Client: The target is a cupin domain-containing protein from Weeksellaceae.

Target sequence: MNILKYTDFFKDRPSVFQIKKTATQQQLAVALGQGAVLEKQNFSESTTLIMLKGEIKFSLPDVDLTFTELDFYEIPIDVEHEITGVEKENLFLIIKEMNNEPDNDLL

Starting minibinder: MKPLTQMTDDELKAEFAQYDPDYGRMTPEQLRAYFERVAAEHGFDATFDEILAALDNMSPDEYRWFMNNIEHAPSYAIAFLRAAAAR

Predicted structure:
Amino acid sequence: MNILKYTDFFKDRPSVFQIKKTATQQQLAVALGQGAVLEKQNFSESTTLIMLKGEIKFSLPDVDLTFTELDFYEIPIDVEHEITGVEKENLFLIIKEMNNEPDNDLL
Amino acid sequence: MKPLTQMTDDELKAEFAQYDPDYGRMTPEQLRAYFERVAAEHGFDATFDEILAALDNMSPDEYRWFMNNIEHAPSYAIAFLRAAAAR
């Protein structure tokens, strides 16, 4: 199995592929073309971002961070963030720890 | 593949569960409410039946992208859905 067969580097939208979802974990692959944006959101779950290829800008309310290949980052719980692709081909993983509680606030 | 508008509730849940197991655990009412709510939140006031019809207008690649991305990029996904409804 290869993530690149299930994702595309669009310039005008993200490409997310769910690798796995269990009761305790969600694993996402995210591909961003240059200037593509994973829109502003926050996570209530403990979440790790792992860079695989390229470069992204990770925007927090007060600061922008830059991540490149093999960088990892623990996304602050309940903090709004937005992700922008900087290179032509940008690929990262999002690993969420689920706690089996439903996300009732989003329904 | 059979058009979504011709599927039973059980068939729809099985089809959507391929993209996210949570869809397979929803009641038909919850599934309908979820898609209608996300569409309305992003500027597309449509019934679930109209949403299914719009999905049936998508190419296979557009449909797979939509189903993979509606939870994570809803504004983009609903823009595609609205465009598909207008075809």
């Amino acid at each position: 199995m290869n993530i690149l067969k299930y994702t595309d580097f669009f310039k005008d939208r993200p490409s997310v592929f769910q690798i796995k979802k269990t009761a305790t974990q969600q694993q996402l692959a995210v591909a961003l073309g240059q200037g593509a944006v994973l829109e502003k959101q926050n996570f209530s779950e403990s979440t790790t971002l792992i860079m695989l290829k390229g470069e992204i800008k990770f925007s927090l309310p007060d600061v922008d961070l830059t991540f490149t290949e093999l960088d990892f980052y623990e996304i602050p719980i309940d903090v709004e963030h937005e992700i922008t692709g900087v290179e032509k081909e940008n690929l990262f993983l999002i690993i969420k720890e689920m706690n089996n509680e439903p996300d009732n606030d989003l329904l | 593949m059979k058009p979504l508008t011709q599927m039973t509730d059980d068939e729809l849940k099985a089809e959507f569960a391929q993209y996210d197991p949570d869809y397979g655990r929803m009641t038909p009412e919850q599934l309908r409410a979820y898609f209608e709510r996300v569409a309305a939140e992003h500027g597309f006031d449509a019934t679930f039946d109209e949403i299914l019809a719009a999905l049936d207008n998508m190419s296979p690649d557009e449909y797979r992208w939509f189903m993979n991305n509606i939870e994570h990029a809803p504004s983009y996904a609903i823009a595609f859905l609205r465009a598909a409804a207008a075809r």

Consultant: The structures and binding effects here are model predictions, so experiments could show something different.

Client: What does the first trial, D20H/N69L/H72V/P74L, do?

Consultant: It is predicted to destabilize the complex severely. In the starting design, our reference, D20 forms a salt bridge with target K21, N69 packs against target V16 and hydrogen-bonds to its backbone, H72 rests on target V16 and L28, and P74 grazes target E39. The variant has no reliable binding mode. Lost polar pairing may contribute, but no single mutation can be blamed.

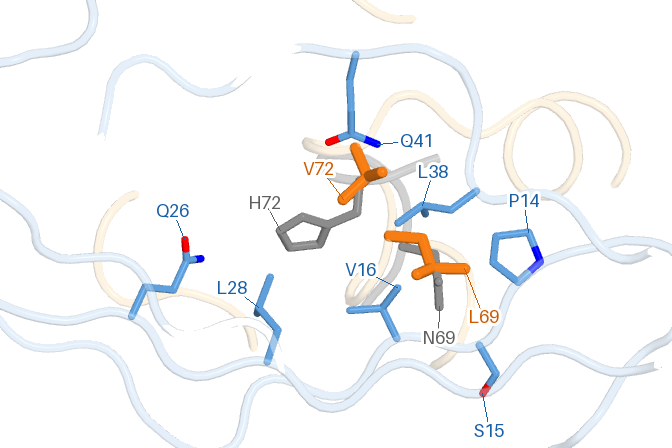
H72V and N69L overlaid on the reference pose near target V16 and L28, with old side chains gray, new ones orange and target residues blue. In every panel, a dashed line is a polar contact in that particular model; the text counts only contacts that most of the models share.

Client: What about A73K alone?

Consultant: It is predicted to be very harmful. A73, in a loop, sits against target P14, and with lysine the binder finds no convincing placement. A long, charged side chain probably suits this nonpolar contact poorly.

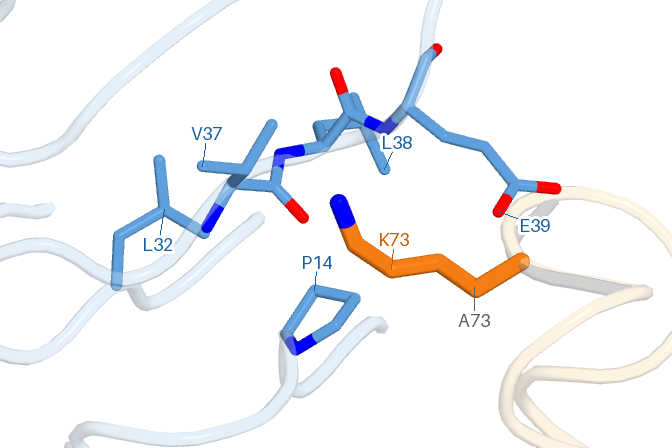
A73K overlaid on the reference pose near target P14, L38 and E39.

Client: And D22P/R37M/H72F/A73I?

Consultant: That underperforms in silico. F72 keeps the histidine's contacts and adds target Q18, while I73 reaches target V16 as well as P14. But proline removes D22's salt bridge to target K21, and the binder shifts, also losing D20's bridge to K21 and a hydrogen bond from S75 to target E39. Position 37 makes no lasting contact either way. The extra packing apparently fails to repay the polar losses.

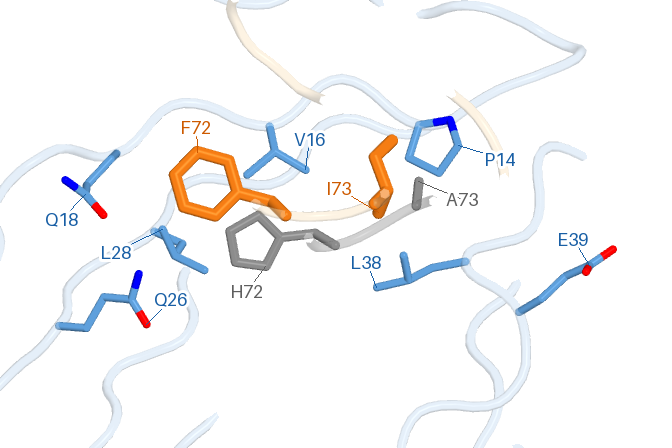
H72F and A73I near target P14, V16, Q18 and L28.

Client: How does D20L fare?

Consultant: It is predicted to diminish binding sharply. Leucine is close to aspartate in size but cannot pair with target K21, and no dependable pose remains. That suggests this loop position needs its charge.

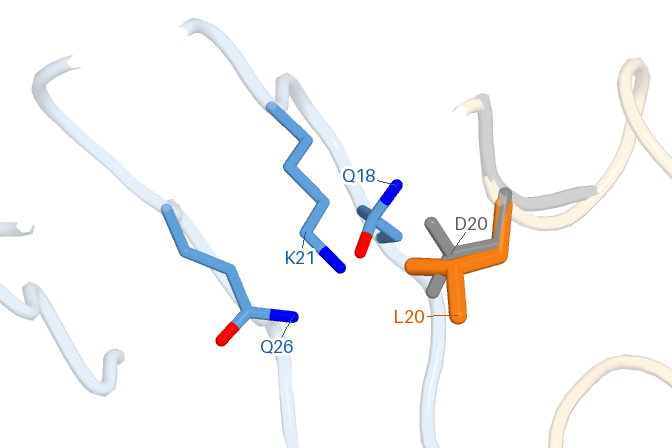
D20L overlaid on the reference pose near target Q18, K21 and Q26.

Client: What happens with F80D?

Consultant: It is predicted to stabilize the complex and becomes the reference. F80, in helix 6, lies against target R13, whereas aspartate forms a salt bridge with it. Charge pairing seems worth more here than aromatic packing, even though Y76 loses its hydrogen bond to the backbone of target V37.

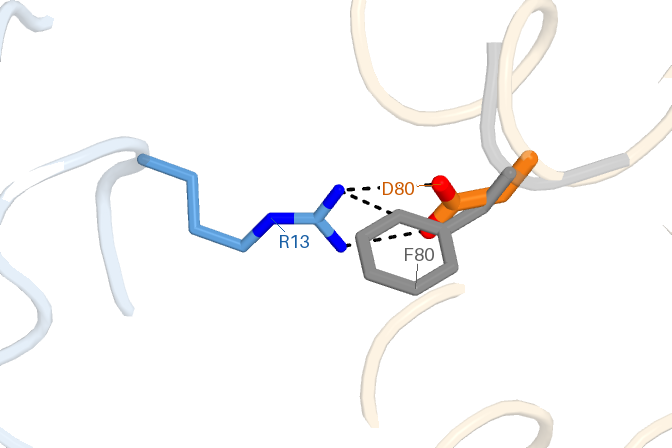
F80D beside target R13.

Client: And V38L?

Consultant: It is predicted to be neutral, so V38 stays. Neither side chain at this helix 3 position keeps contact with the target.

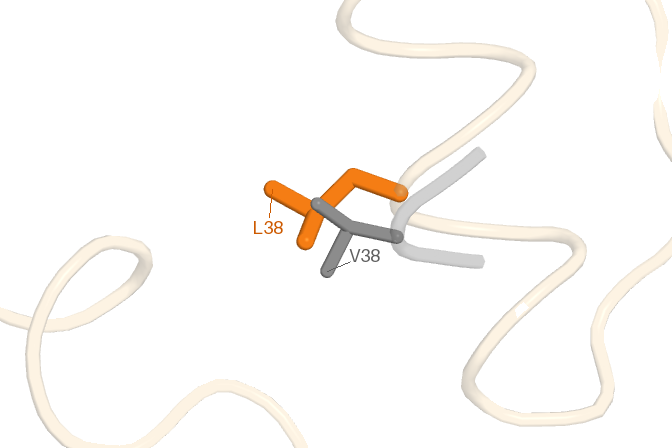
V38L, with no target residue close enough to draw.

Client: What does N69E do?

Consultant: It is predicted to be strongly deleterious, leaving no trustworthy pose. N69, in helix 5, hydrogen-bonds to the strand backbone at target V16. Its amide can both donate and accept, whereas the longer glutamate only accepts and brings a charge near a nonpolar residue, which may explain the loss.

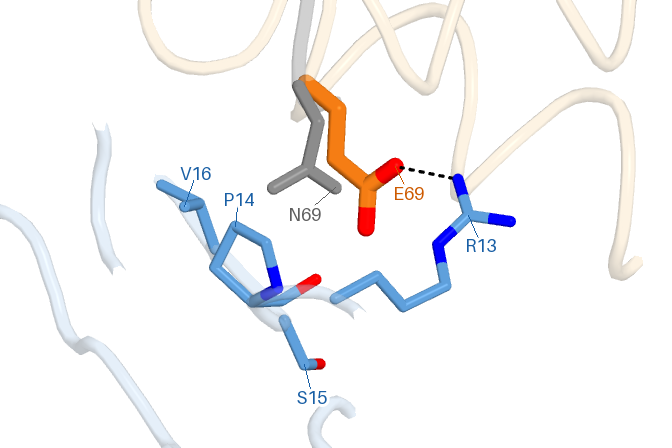
N69E near target R13, P14, S15 and V16.

Client: How about Y19D/D20I/E71L/D80K?

Consultant: The set underperforms badly in silico, and its placement is uncertain. In the reference, Y19 only brushes target Q18, and E71 target K21 and Q26. The likelier causes are the lost salt bridges from D20 to target K21 and from D80 to target R13, where lysine would bring like charges together.

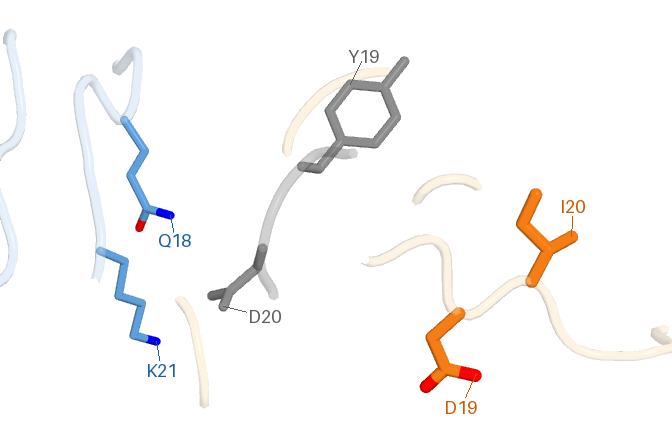
D20I and Y19D overlaid on the reference pose near target Q18 and K21.

Client: And D20K?

Consultant: Binding is predicted to diminish greatly. An aspartate that packs and pairs with target K21 becomes a lysine that would probably repel it, and no clear binding mode emerges.

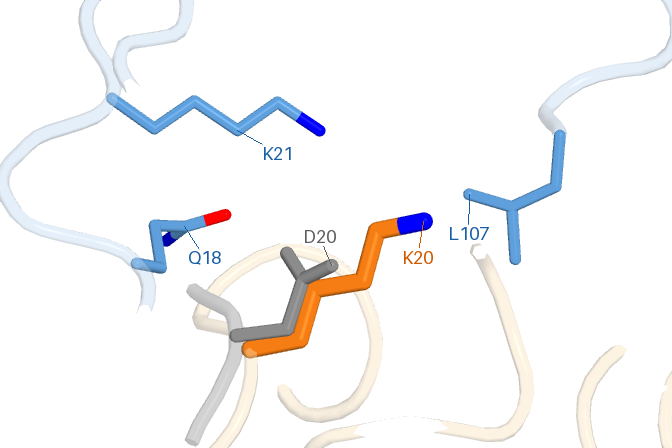
D20K near target Q18, K21 and L107.

Client: What comes of P28A/E29D/R37E/I70F?

Consultant: Together they are predicted to boost binding, and all join the reference. None of these positions, 70 in helix 5 and the rest in helix 3, holds a contact before or after. Nearby, though, H72 gains a backbone hydrogen bond to target Q41, P74 packs against target E39, and S75 regains a backbone hydrogen bond to E39. The effect looks indirect, and no mutation can be singled out.

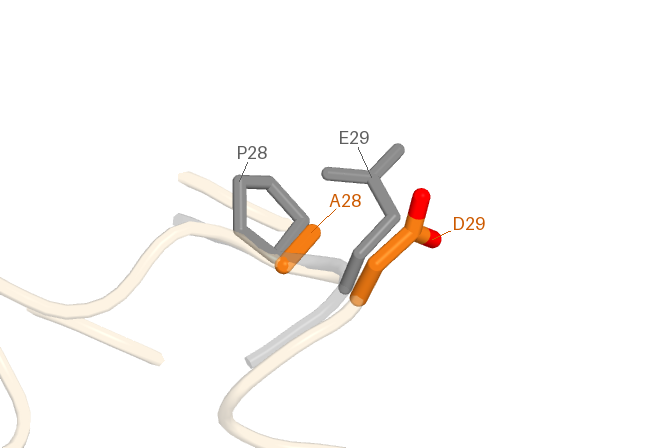
P28A and E29D, with no target residue close enough to draw.

Client: What about Y76D?

Consultant: It is predicted to be harmful. In the current reference, Y76 in helix 6 lies against target R13 and P14 and again hydrogen-bonds to the backbone of target V37. Aspartate gives that up and sits near the like-charged target E39, while W65 loses its packing on target P14. An acid near R13 evidently depends on its other neighbours too.

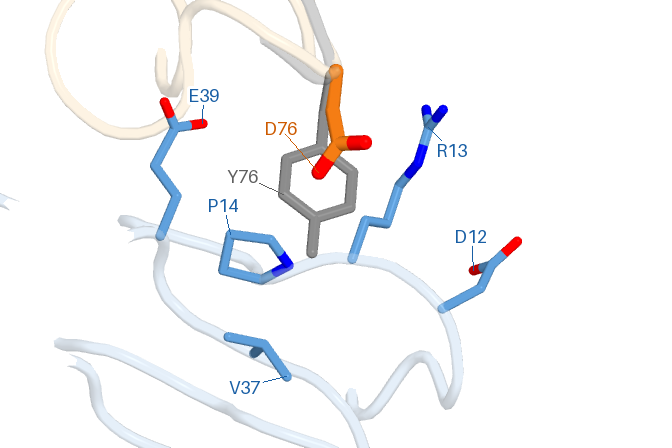
Y76D near target R13, P14, V37 and E39.

Client: And Y34K?

Consultant: It outperforms the reference in silico and replaces it. Neither residue at this helix 3 position engages the target steadily. D22 now packs against target K21 as well as pairing with it, but the contacts do not reveal why.

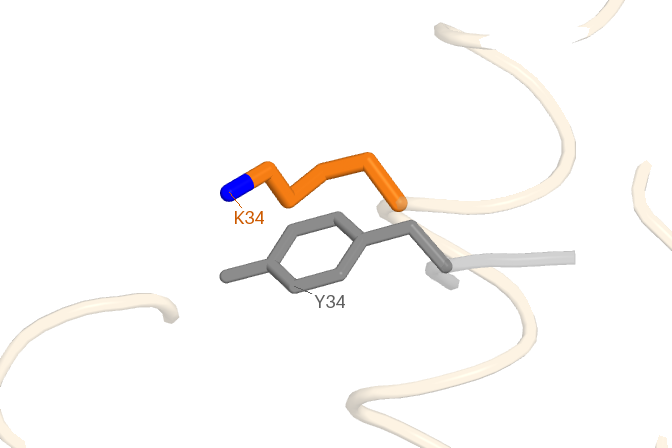
Y34K, with no target residue close enough to draw.

Client: How does P21M/D22A/P74A/Y76A do?

Consultant: It is predicted to destabilize the complex greatly, with no credible pose left. Binder P21 only skims target Q18 and K21, but the alanines remove D22's salt bridge to K21, the P74 ring against target E39 and the Y76 ring against target R13 and P14. The losses may well add up.

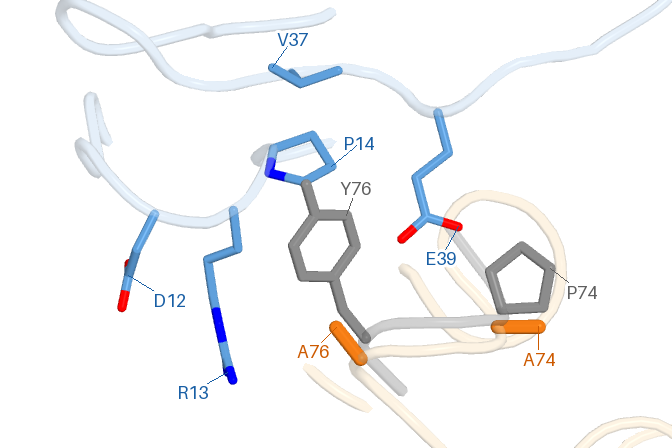
Y76A and P74A near target R13, P14, V37 and E39.

Client: What does D20E do?

Consultant: It is predicted to be deleterious. Glutamate still packs and pairs with target K21, but D22 loses its packing there and H72 its backbone hydrogen bond to target Q41. The extra methylene may nudge the binder out of position, so length seems to matter along with charge.

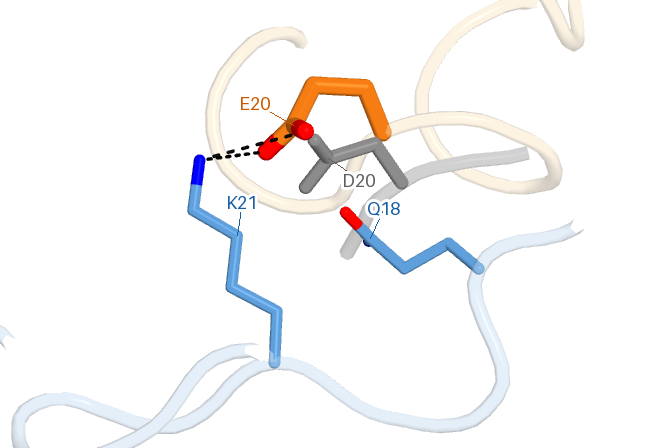
D20E beside target Q18 and K21.

Client: And P74N?

Consultant: It is predicted to be very harmful. Asparagine loses the proline's packing on target E39. Y76 picks up contact with E39, but the backbone hydrogen bonds from H72 to target Q41 and from S75 to E39 go, as does A73's contact with target P14. Proline's rigidity at the start of helix 6 probably holds this stretch in shape.

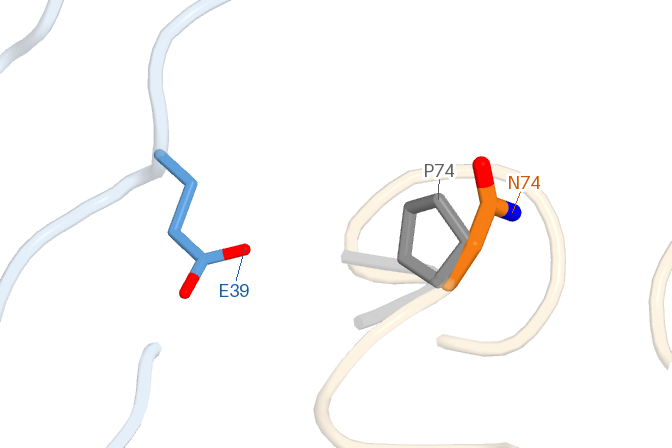
P74N beside target E39.

Client: What about P21H?

Consultant: It underperforms in silico. Binder P21, in helix 2, lightly touches target Q18 and K21, and histidine keeps no stable contact. So small a loss explains little; proline may help orient the flanking D20 and D22.

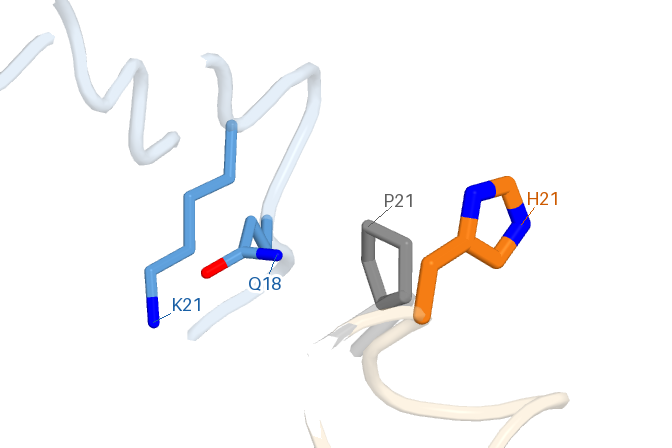
P21H near target Q18 and K21.

Client: Which design is best overall?

Consultant: The one carrying P28A/E29D/Y34K/R37E/I70F/F80D. It far outperforms the starting design in silico, and its interface is predicted with confidence.

Final sequence: MKPLTQMTDDELKAEFAQYDPDYGRMTADQLRAKFEEVAAEHGFDATFDEILAALDNMSPDEYRWFMNNFEHAPSYAIADLRAAAAR

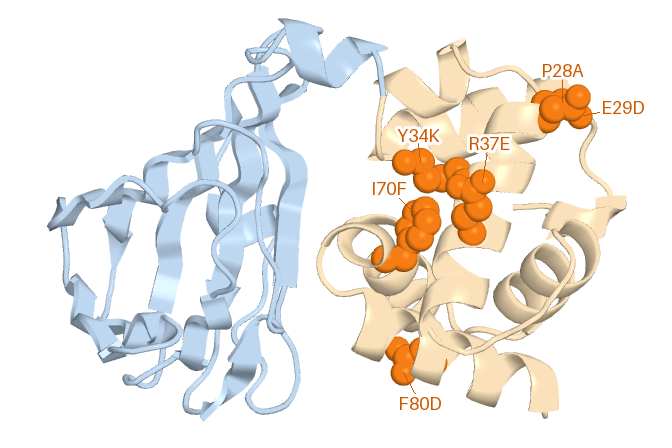
The whole final complex, with the target pale blue, the binder pale orange and side chains that differ from the start as orange spheres.

Client: So what does this target want from a binder?

Consultant: The predictions favor acids facing its basic residues: D20 and D22 at target K21, and D80 at target R13. At 20, aspartate is preferred even to glutamate. Between them, they favor the N69 amide at the backbone of target V16, a small nonpolar A73 on target P14, and aromatic Y76 against target R13 and P14. W65 on target R13, H72 on target V16 and L28, and S75 hydrogen-bonding to target E39 complete the modelled interface, though none is varied alone. Prolines are favored at 21 and 74, and changes away from the interface can help indirectly.

They disfavor hydrophobic or positive residues at 20, glutamate at 69, lysine at 73, aspartate at 76 near target E39, and added packing that comes at the cost of salt bridges.